The target was the NIF system FeS cluster assembly NifU N-terminal domain-containing protein from Mycoplasmopsis pullorum.

Target sequence: MHFNPNQAREIIMNNYSYVLKNKTILNQPTTVYSDSCADTLMYEITTQDEHISKIDFNAKGCAIFLASTKILFDLIQNKSFEEALKIIELFQIFVNQQRELNDEELSQISDLWVFYNVKTHLNRVNCALVSANEIKSKLI

Starting nanobody, numbered sequentially along the chain: EVQLVESGGGLVQAGGSLRLSCVASGITLGTNSNAWYRQPPGNERDWVATIINKLTLYADSVKGRFTVSRDNAKNTLYLQMNSLEPEDTATYYCWDERYNIWGQGTLVTVSS

Predicted structure:
């Protein structure tokens, strides 16, 4: 698979910019601080019958963290816990380059493909996975 | 009302072609990914093809024969199916990833 780096940067920038321009009202958010990126995530998950109905969040930090959070949260909304966990596990495999994903697996991670090259910097890998790791811990 | 409506299915001879359409209403296609799945008679639903912006992905069984595309102005997802084989016989479903919704399906029957 050959990923277009210009397209990846554009998608990252668009999602990063969306987070900077759009803040949401949170009632009783969970707050997460990243050890490696000085990133902050505040979020609320609404669930029904082991499905994620909605995830609201505000965040600040690096572009990789903000974009990955936005893309992941959009992707797992309206999914069952099982579906969301599968997406997260595939994303972890993908970003860490543990193996190549086949086309069906790439389809499941959707726009998270834009993080195909973050492993060139260990700090960027950690930023890309902050929200994935946090949500995984909540759904297990 | 939010819905996806597939059309273009039918009976076709092996080696033939069909073009499936999926028209969305109440939502806008193209904000995330859209996909085609198919359910052969008596079997589970199988992934066929996905479009994510300009990225297209295909099941191995359809690579080189099927092409997924999207026309955002018409709010329509397409599946061009060429060199059809009897094994392609299935009900084909359109899917929107953002809303996690499915169409009701369109039946494709490929005869020998």
């Amino acid at each position: 698979m050959h990923f277009n780096p210009n397209q990846a940067r554009e998608i990252i920038m668009n999602n990063y910019s969306y987070v900077l321009k759009n803040k949401t009202i949170l009632n009783q958010p969970t707050t997460v601080y990243s050890d490696s990126c000085a990133d902050t995530l505040m979020y609320e998950i609404t669930t029904q019958d082991e499905h994620i109905s909605k995830i609201d969040f505000n965040a600040k930090g690096c572009a990789i963290f903000l974009a990955s959070t936005k893309i992941l949260f959009d992707l797992i909304q309206n999914k069952s816990f099982e579906e969301a966990l599968k997406i997260i596990e595939l994303f972890q495999i993908f970003v860490n380059q543990q193996r190549e994903l086949n086309d069906e697996e790439l389809s499941q991670i959707s726009d998270l493909w834009v993080f195909y090259n973050v492993k060139t910097h260990l700090n960027r890998v950690n930023c890309a996975l902050v929200s994935a790791n946090e949500i995984k811990s909540k759904l297990i | 009302e939010v819905q996806l409506v597939e059309s273009g299915g039918g009976l076709v001879q092996a080696g033939g072609s069909l073009r499936l359409s999926c028209v969305a209403s109440g939502i806008t296609l193209g904000t995330n990914s859209n996909a085609w799945y198919r359910q052969p008679p008596g079997n589970e639903r199988d992934w066929v093809a996905t479009i994510i912006n300009k990225l297209t992905l295909y099941a191995d069984s359809v690579k080189g024969r099927f092409t997924v595309s999207r026309d955002n102005a018409k709010n329509t997802l397409y599946l061009q199916m060429n060199s059809l084989e009897p094994e392609d016989t299935a009900t084909y479903y359109c899917w929107d990833e953002r809303y996690n919704i499915w169409g009701q399906g369109t039946l494709v029957t490929v005869s020998s």

The structures and binding effects that follow were computed rather than measured, and may not hold in reality.

## Trial 1: Ser33→Asn

Bearing the Ser33→Asn substitution in CDR1, the binder was predicted to bind the target more strongly. The original serine had only grazed the target's Ser110, a loop residue, whereas asparagine made a hydrogen bond to it. The longer amide probably reached a partner that the short hydroxyl could not. This design became the parent sequence, the best so far and the one on which further substitutions were made.

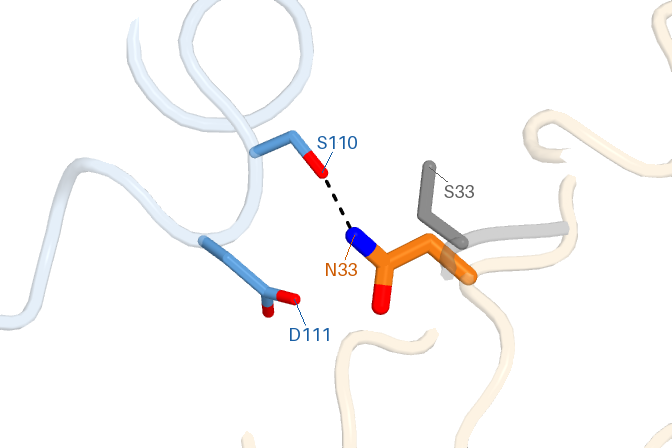
Ser33→Asn beside the target's Ser110 and Asp111, with the old side chain in gray, the new one in orange and target residues in blue. Here and below, any dashes link polar atoms that lie close in one sampled model; the discussion ignores those that don't recur across predictions.

## Trial 2: Asn33→Asp

Grafting Asn33→Asp onto the parent sequence greatly loosened its predicted grip. The hydrogen bond to the target's Ser110 vanished, and the binder adopted a different pose. There, aspartate lay against the target's Cys62, hydrogen-bonded to the backbone of Ala63 and formed a salt bridge with Arg124.

Aspartate has nearly the shape of asparagine, but it is negatively charged and cannot donate a hydrogen bond. That may have suited it poorly to the original site, close to the target's Asp111. We kept Asn33.

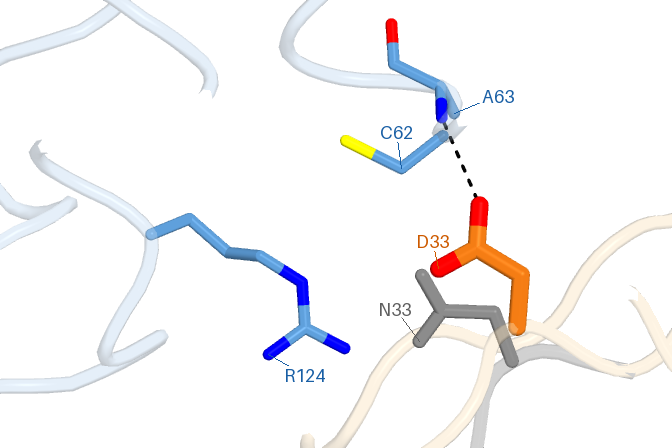
Asn33→Asp with the target's Cys62, Ala63 and Arg124, the old binder laid onto the new pose.

## Trial 3: Lys54→Thr

The Lys54→Thr substitution in CDR2 left predicted affinity about the same. Lysine had made only glancing contact with Gln7 on a target helix, and threonine hydrogen-bonded to it. A bond at an exposed edge competes with water, which may be why it brought no clear gain. Lys54 stayed.

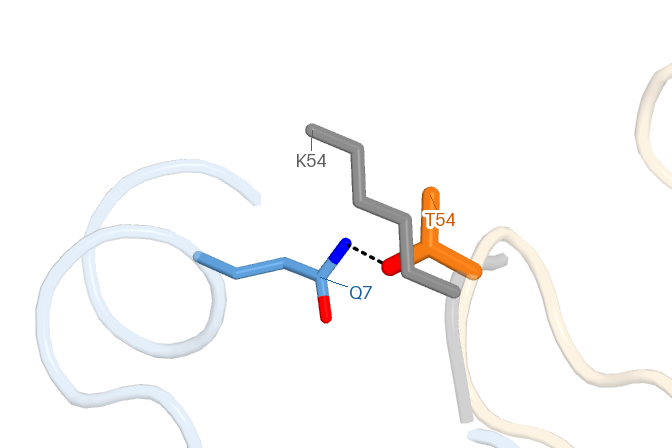
Lys54→Thr next to the target's Gln7.

## Trial 4: Leu57→Ile

With Leu57→Ile in CDR2, the binder was expected to bind far less strongly. Leucine had nestled against the target's Met1 and the helical residues Asp103, Leu106 and Ser107. With isoleucine, the binder had no reliable placement on the target. The two side chains are equal in size, but isoleucine branches right beside the backbone, so shape was the likely problem. Leu57 remained.

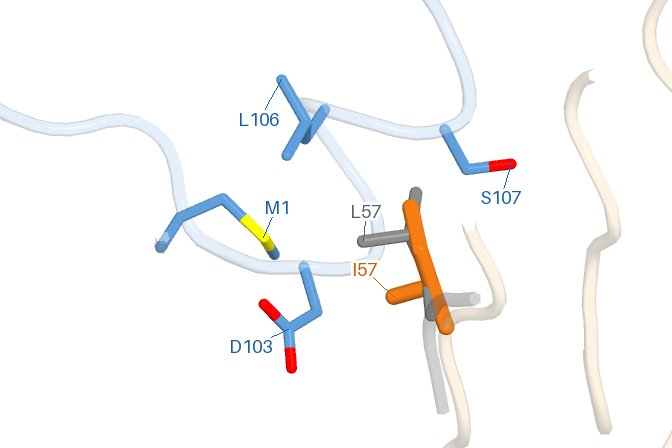
Leu57→Ile with the target's Met1, Asp103, Leu106 and Ser107.

## Trial 5: Asn53→His + Lys54→Tyr + Leu57→Ile

Adding Asn53→His + Lys54→Tyr + Leu57→Ile, all in CDR2, severely weakened the modelled hold on the target. In the parent sequence, Asn53 had brushed the target's Gln7 and Ile11, Lys54 had brushed Gln7, and Leu57 had been well seated. The variant again could not be placed with any certainty. Isoleucine alone had done as much, so we learned only that the two aromatic residues did not rescue it. None of the three was kept.

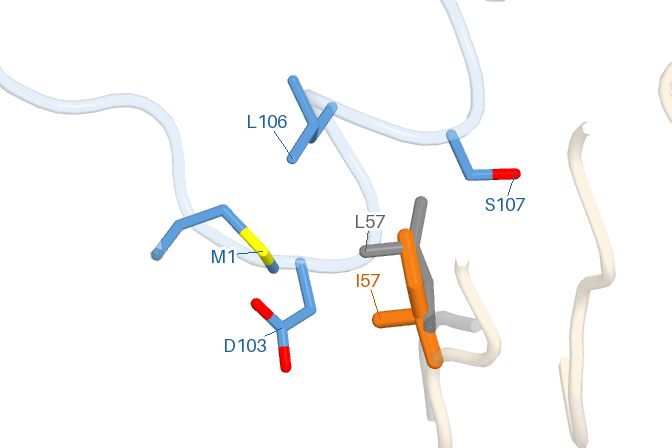
Leu57→Ile, one of the three substitutions, with the target's Met1, Asp103, Leu106 and Ser107.

## Trial 6: Tyr58→Lys

The Tyr58→Lys substitution in CDR2 compromised predicted affinity. Both residues hydrogen-bonded to the target's Asp103 through their own backbone, so the contacts did not explain the loss. The aromatic ring may have helped support the binder's local structure. We retained Tyr58.

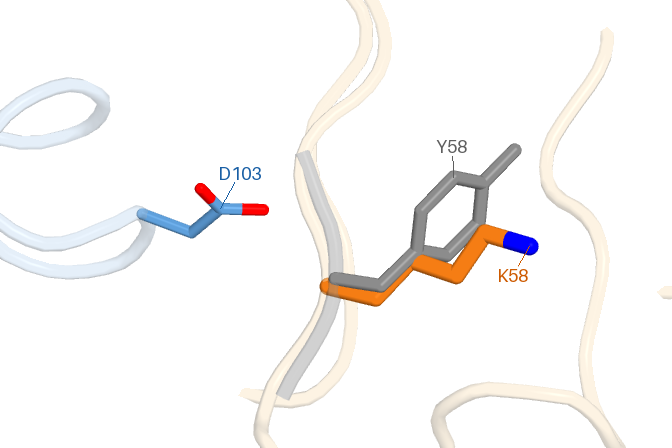
Tyr58→Lys beside the target's Asp103.

## Trial 7: Leu57→Met

Carrying Leu57→Met, the binder was predicted to bind less strongly. Methionine still rested on the target's Asp103, Leu106 and Ser107, but lost leucine's contact with Met1. Being flexible and unbranched, it could probably adapt to the site as isoleucine had not, yet it filled the space less well than leucine. The parent sequence stood.

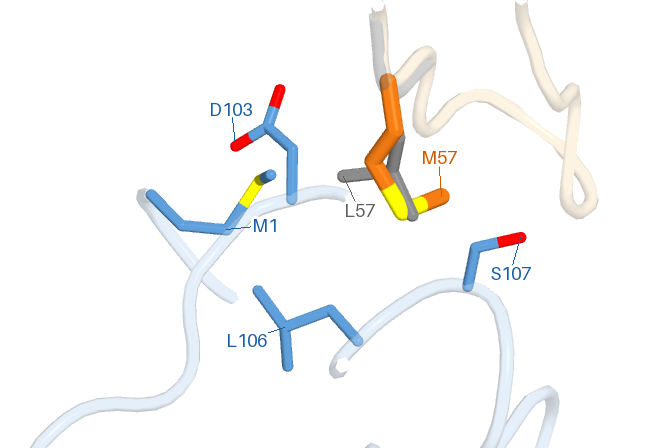
Leu57→Met against the target's Met1, Asp103, Leu106 and Ser107.

## Trial 8: Ile52→Arg

Introducing Ile52→Arg into CDR2 loosened the computed grip. Arginine preserved isoleucine's packing against the target's Ser110 and added a salt bridge to Asp111. In CDR3, Glu97 and Arg98 gained backbone hydrogen bonds to the target's Lys79 and Asn78 respectively, and Asn100 settled against Lys79.

However, the binder's Asn33 lost its hydrogen bond to Ser110, and Tyr58 lost its bond to Asp103. The long, charged side chain seemed to have disturbed the fit at a cost that the new contacts did not repay. It was dropped.

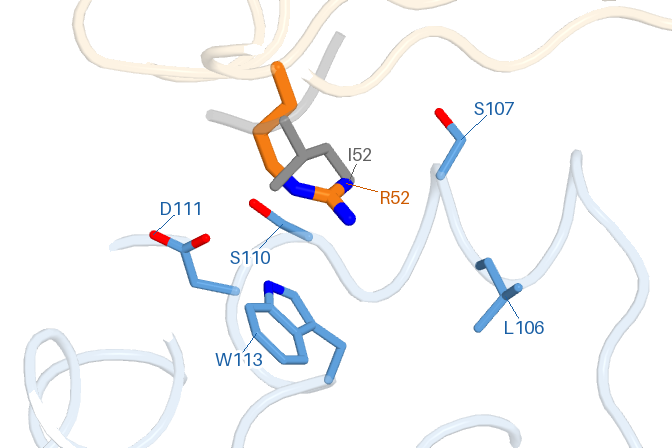
Ile52→Arg among the target's Leu106, Ser107, Ser110, Asp111 and Trp113.

## Trial 9: Leu57→Tyr

The Leu57→Tyr substitution sharply reduced predicted affinity. Tyrosine touched the same target residues as leucine: Met1, Asp103, Leu106 and Ser107. Farther away, the binder's Glu97 exchanged a hydrogen bond to the target's Ser110 for a salt bridge with Lys79. These contacts hardly accounted for so large a loss, although the distant change suggested that the bulky ring had nudged the binder. Leucine stayed.

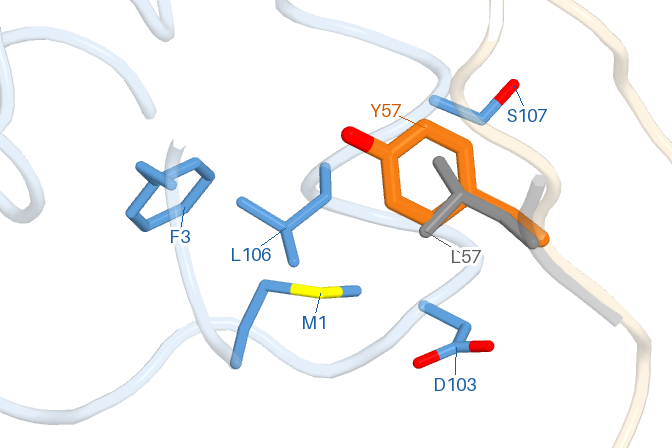
Leu57→Tyr with the target's Met1, Phe3, Asp103, Leu106 and Ser107.

## Trial 10: Asn33→His

Bearing Asn33→His, the binder was expected to bind less strongly. Like asparagine, histidine hydrogen-bonded to the target's Ser110. It also bonded to both the side chain and the backbone of Ser107, and pressed against both serines. The richer contacts did not explain the outcome, but a rigid ring may have been harder to accommodate than a small amide. We stayed with Asn33.

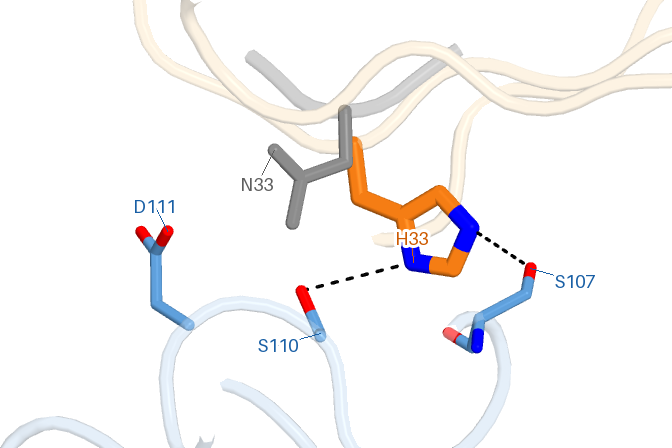
Asn33→His near the target's Ser107, Ser110 and Asp111.

## Trial 11: Leu57→Val

Grafting Leu57→Val onto the parent sequence greatly loosened its predicted grip. Leucine's seat on the target's Met1, Asp103, Leu106 and Ser107 gave way to no dependable pose. Valine is shorter than leucine and shares isoleucine's branch beside the backbone, which strengthened the inference that this site needed a particular shape as well as hydrophobicity. Valine was set aside.

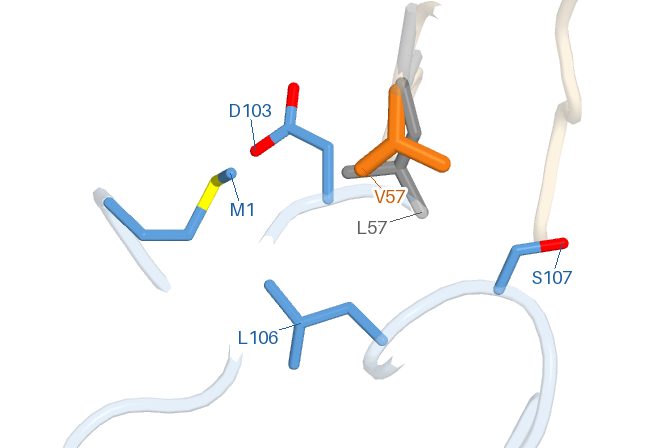
Leu57→Val with the target's Met1, Asp103, Leu106 and Ser107.

## Trial 12: Gly30→Ser + Asn33→Ser + Leu57→Met

The combination Gly30→Ser + Asn33→Ser + Leu57→Met badly compromised computed affinity. Position 30, in CDR1, had no lasting contact with the target before or after. Ser33 gave up the hydrogen bond to the target's Ser110, and Met57 again missed Met1. Each of those two had already fared worse on its own, so their costs plausibly added up, while the effect of Ser30 could not be separated. The parent sequence was unchanged.

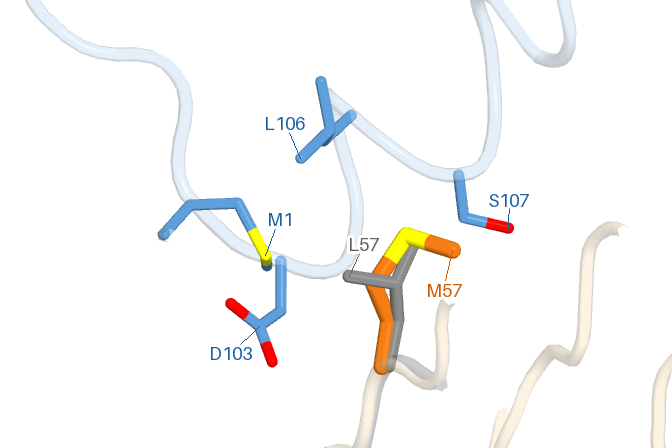
Leu57→Met, one of the three substitutions, with the target's Met1, Asp103, Leu106 and Ser107.

## Trial 13: Ile52→Leu

With Ile52→Leu in CDR2, the binder was predicted to bind more strongly. Both side chains leaned on the target's Ser110, so that contact offered no clear explanation. Moving the branch outward may have given a more comfortable fit without the length and charge of arginine. Leu52 joined Asn33 in the new parent sequence.

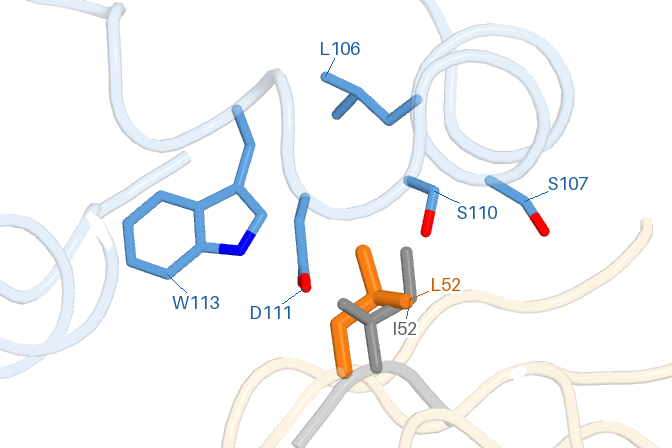
Ile52→Leu among the target's Leu106, Ser107, Ser110, Asp111 and Trp113.

## Trial 14: Asn53→Thr + Leu55→Val + Glu97→Ser

Adding Asn53→Thr + Leu55→Val + Glu97→Ser improved the modelled grip. In CDR2, Asn53 had merely skimmed the target's Gln7, whereas threonine, with both a methyl and a hydroxyl, packed against Ile11 and hydrogen-bonded to Asp111. Leu55 had grazed the target's Met1 and His2, while valine made nonpolar contact with Met1 and Trp113.

In CDR3, Glu97 had hydrogen-bonded to the target's Ser110, but with its negative charge close to that of Asp111. Serine removed this pairing and bonded through its backbone to the target's Lys79.

Neighbors adjusted too. The binder's Lys54 gained a salt bridge to the target's Glu10 and contact with Ile11. Asn33 traded a hydrogen bond to Asp111 for one to the backbone of Ser107, and Tyr58 lost its bond to Asp103. This trial could not divide the credit among the substitutions, and all three entered the parent sequence.

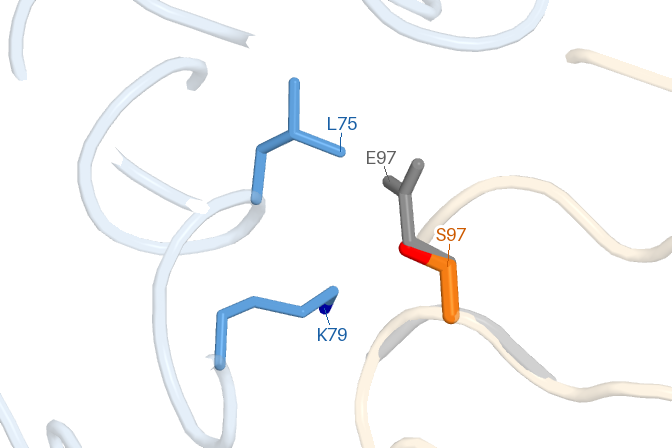
Glu97→Ser with the target's Leu75 and Lys79, the old binder laid onto the new pose.

## Trial 15: Ser97→Glu

The Ser97→Glu substitution, a reversal at that position alone, sharply lowered predicted affinity. Glutamate kept the backbone hydrogen bond to the target's Lys79 and added contact with Leu75, so no lost bond explained the drop. Placing a carboxylate against a hydrophobic residue may have been costly, since the charge would give up some of its water. Serine evidently mattered in this background, and we kept it.

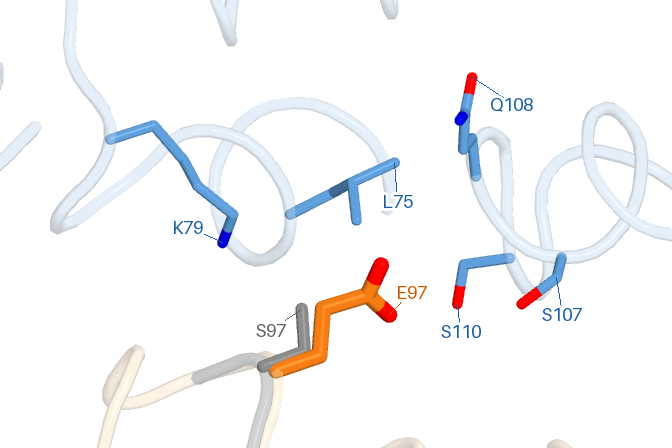
Ser97→Glu with the target's Leu75, Lys79, Ser107, Gln108 and Ser110.

## Trial 16: Leu57→Arg

Carrying Leu57→Arg, the binder was predicted to bind far less strongly. Arginine still lay on the target's Leu106 and Ser107, but lost contact with Met1 and Asp103, forming no salt bridge with that aspartate. Meanwhile, the binder's Asp60 came close to the like charge of Asp103. Poorer packing and repulsion probably both contributed, and Leu57 was retained.

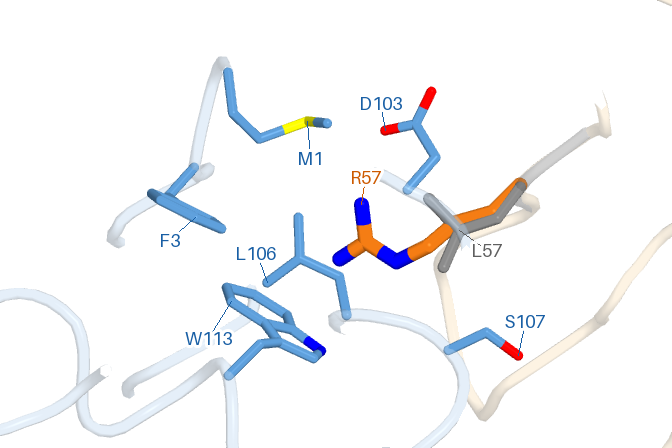
Leu57→Arg with the target's Met1, Phe3, Asp103, Leu106, Ser107 and Trp113.

## What the target asked of a binder

The best design came from trial 14 and carried Ser33→Asn + Ile52→Leu + Asn53→Thr + Leu55→Val + Glu97→Ser. It was predicted to bind far more strongly than the starting nanobody, with a confidently modelled interface.

Final sequence: EVQLVESGGGLVQAGGSLRLSCVASGITLGTNNNAWYRQPPGNERDWVATILTKVTLYADSVKGRFTVSRDNAKNTLYLQMNSLEPEDTATYYCWDSRYNIWGQGTLVTVSS

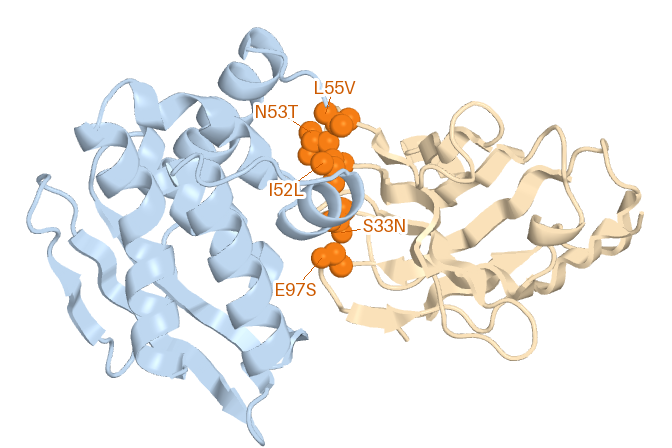
The whole final complex, with the target in pale blue, the binder in pale orange and the side chains that differ from the start as orange spheres.

The predictions favored a close fit along the target's surface from Asp103 to Trp113. At binder position 57 they preferred leucine, resting on Met1, Asp103, Leu106 and Ser107, over every replacement tried. Beside the target's Ser107 and Ser110, they favored a small neutral amide at 33 and leucine at 52. The binder's Trp47 and Thr50 also met Ser107, and Lys63 paired with Asp103, although these three were never varied. Tyrosine was preferred to lysine at 58.

On one flank, the favored design placed small, branched Thr53 and Val55 against the target's Ile11, Asp111, Met1 and Trp113, with Lys54 reaching Glu10, though the two substitutions were never tested singly. On the other, the binder's Ser97, Arg98 and Asn100 met the target's strand residues Asn78 and Lys79 through hydrogen bonds involving the backbone, and position 97 did best small and uncharged.

The predictions argued against acidic side chains at 33 and 97, histidine at 33, arginine at 52, and any departure from leucine's shape at 57. Extra hydrogen bonds and salt bridges did not by themselves improve predicted binding, and the favored side chains were those that appeared to fit without disturbing this core.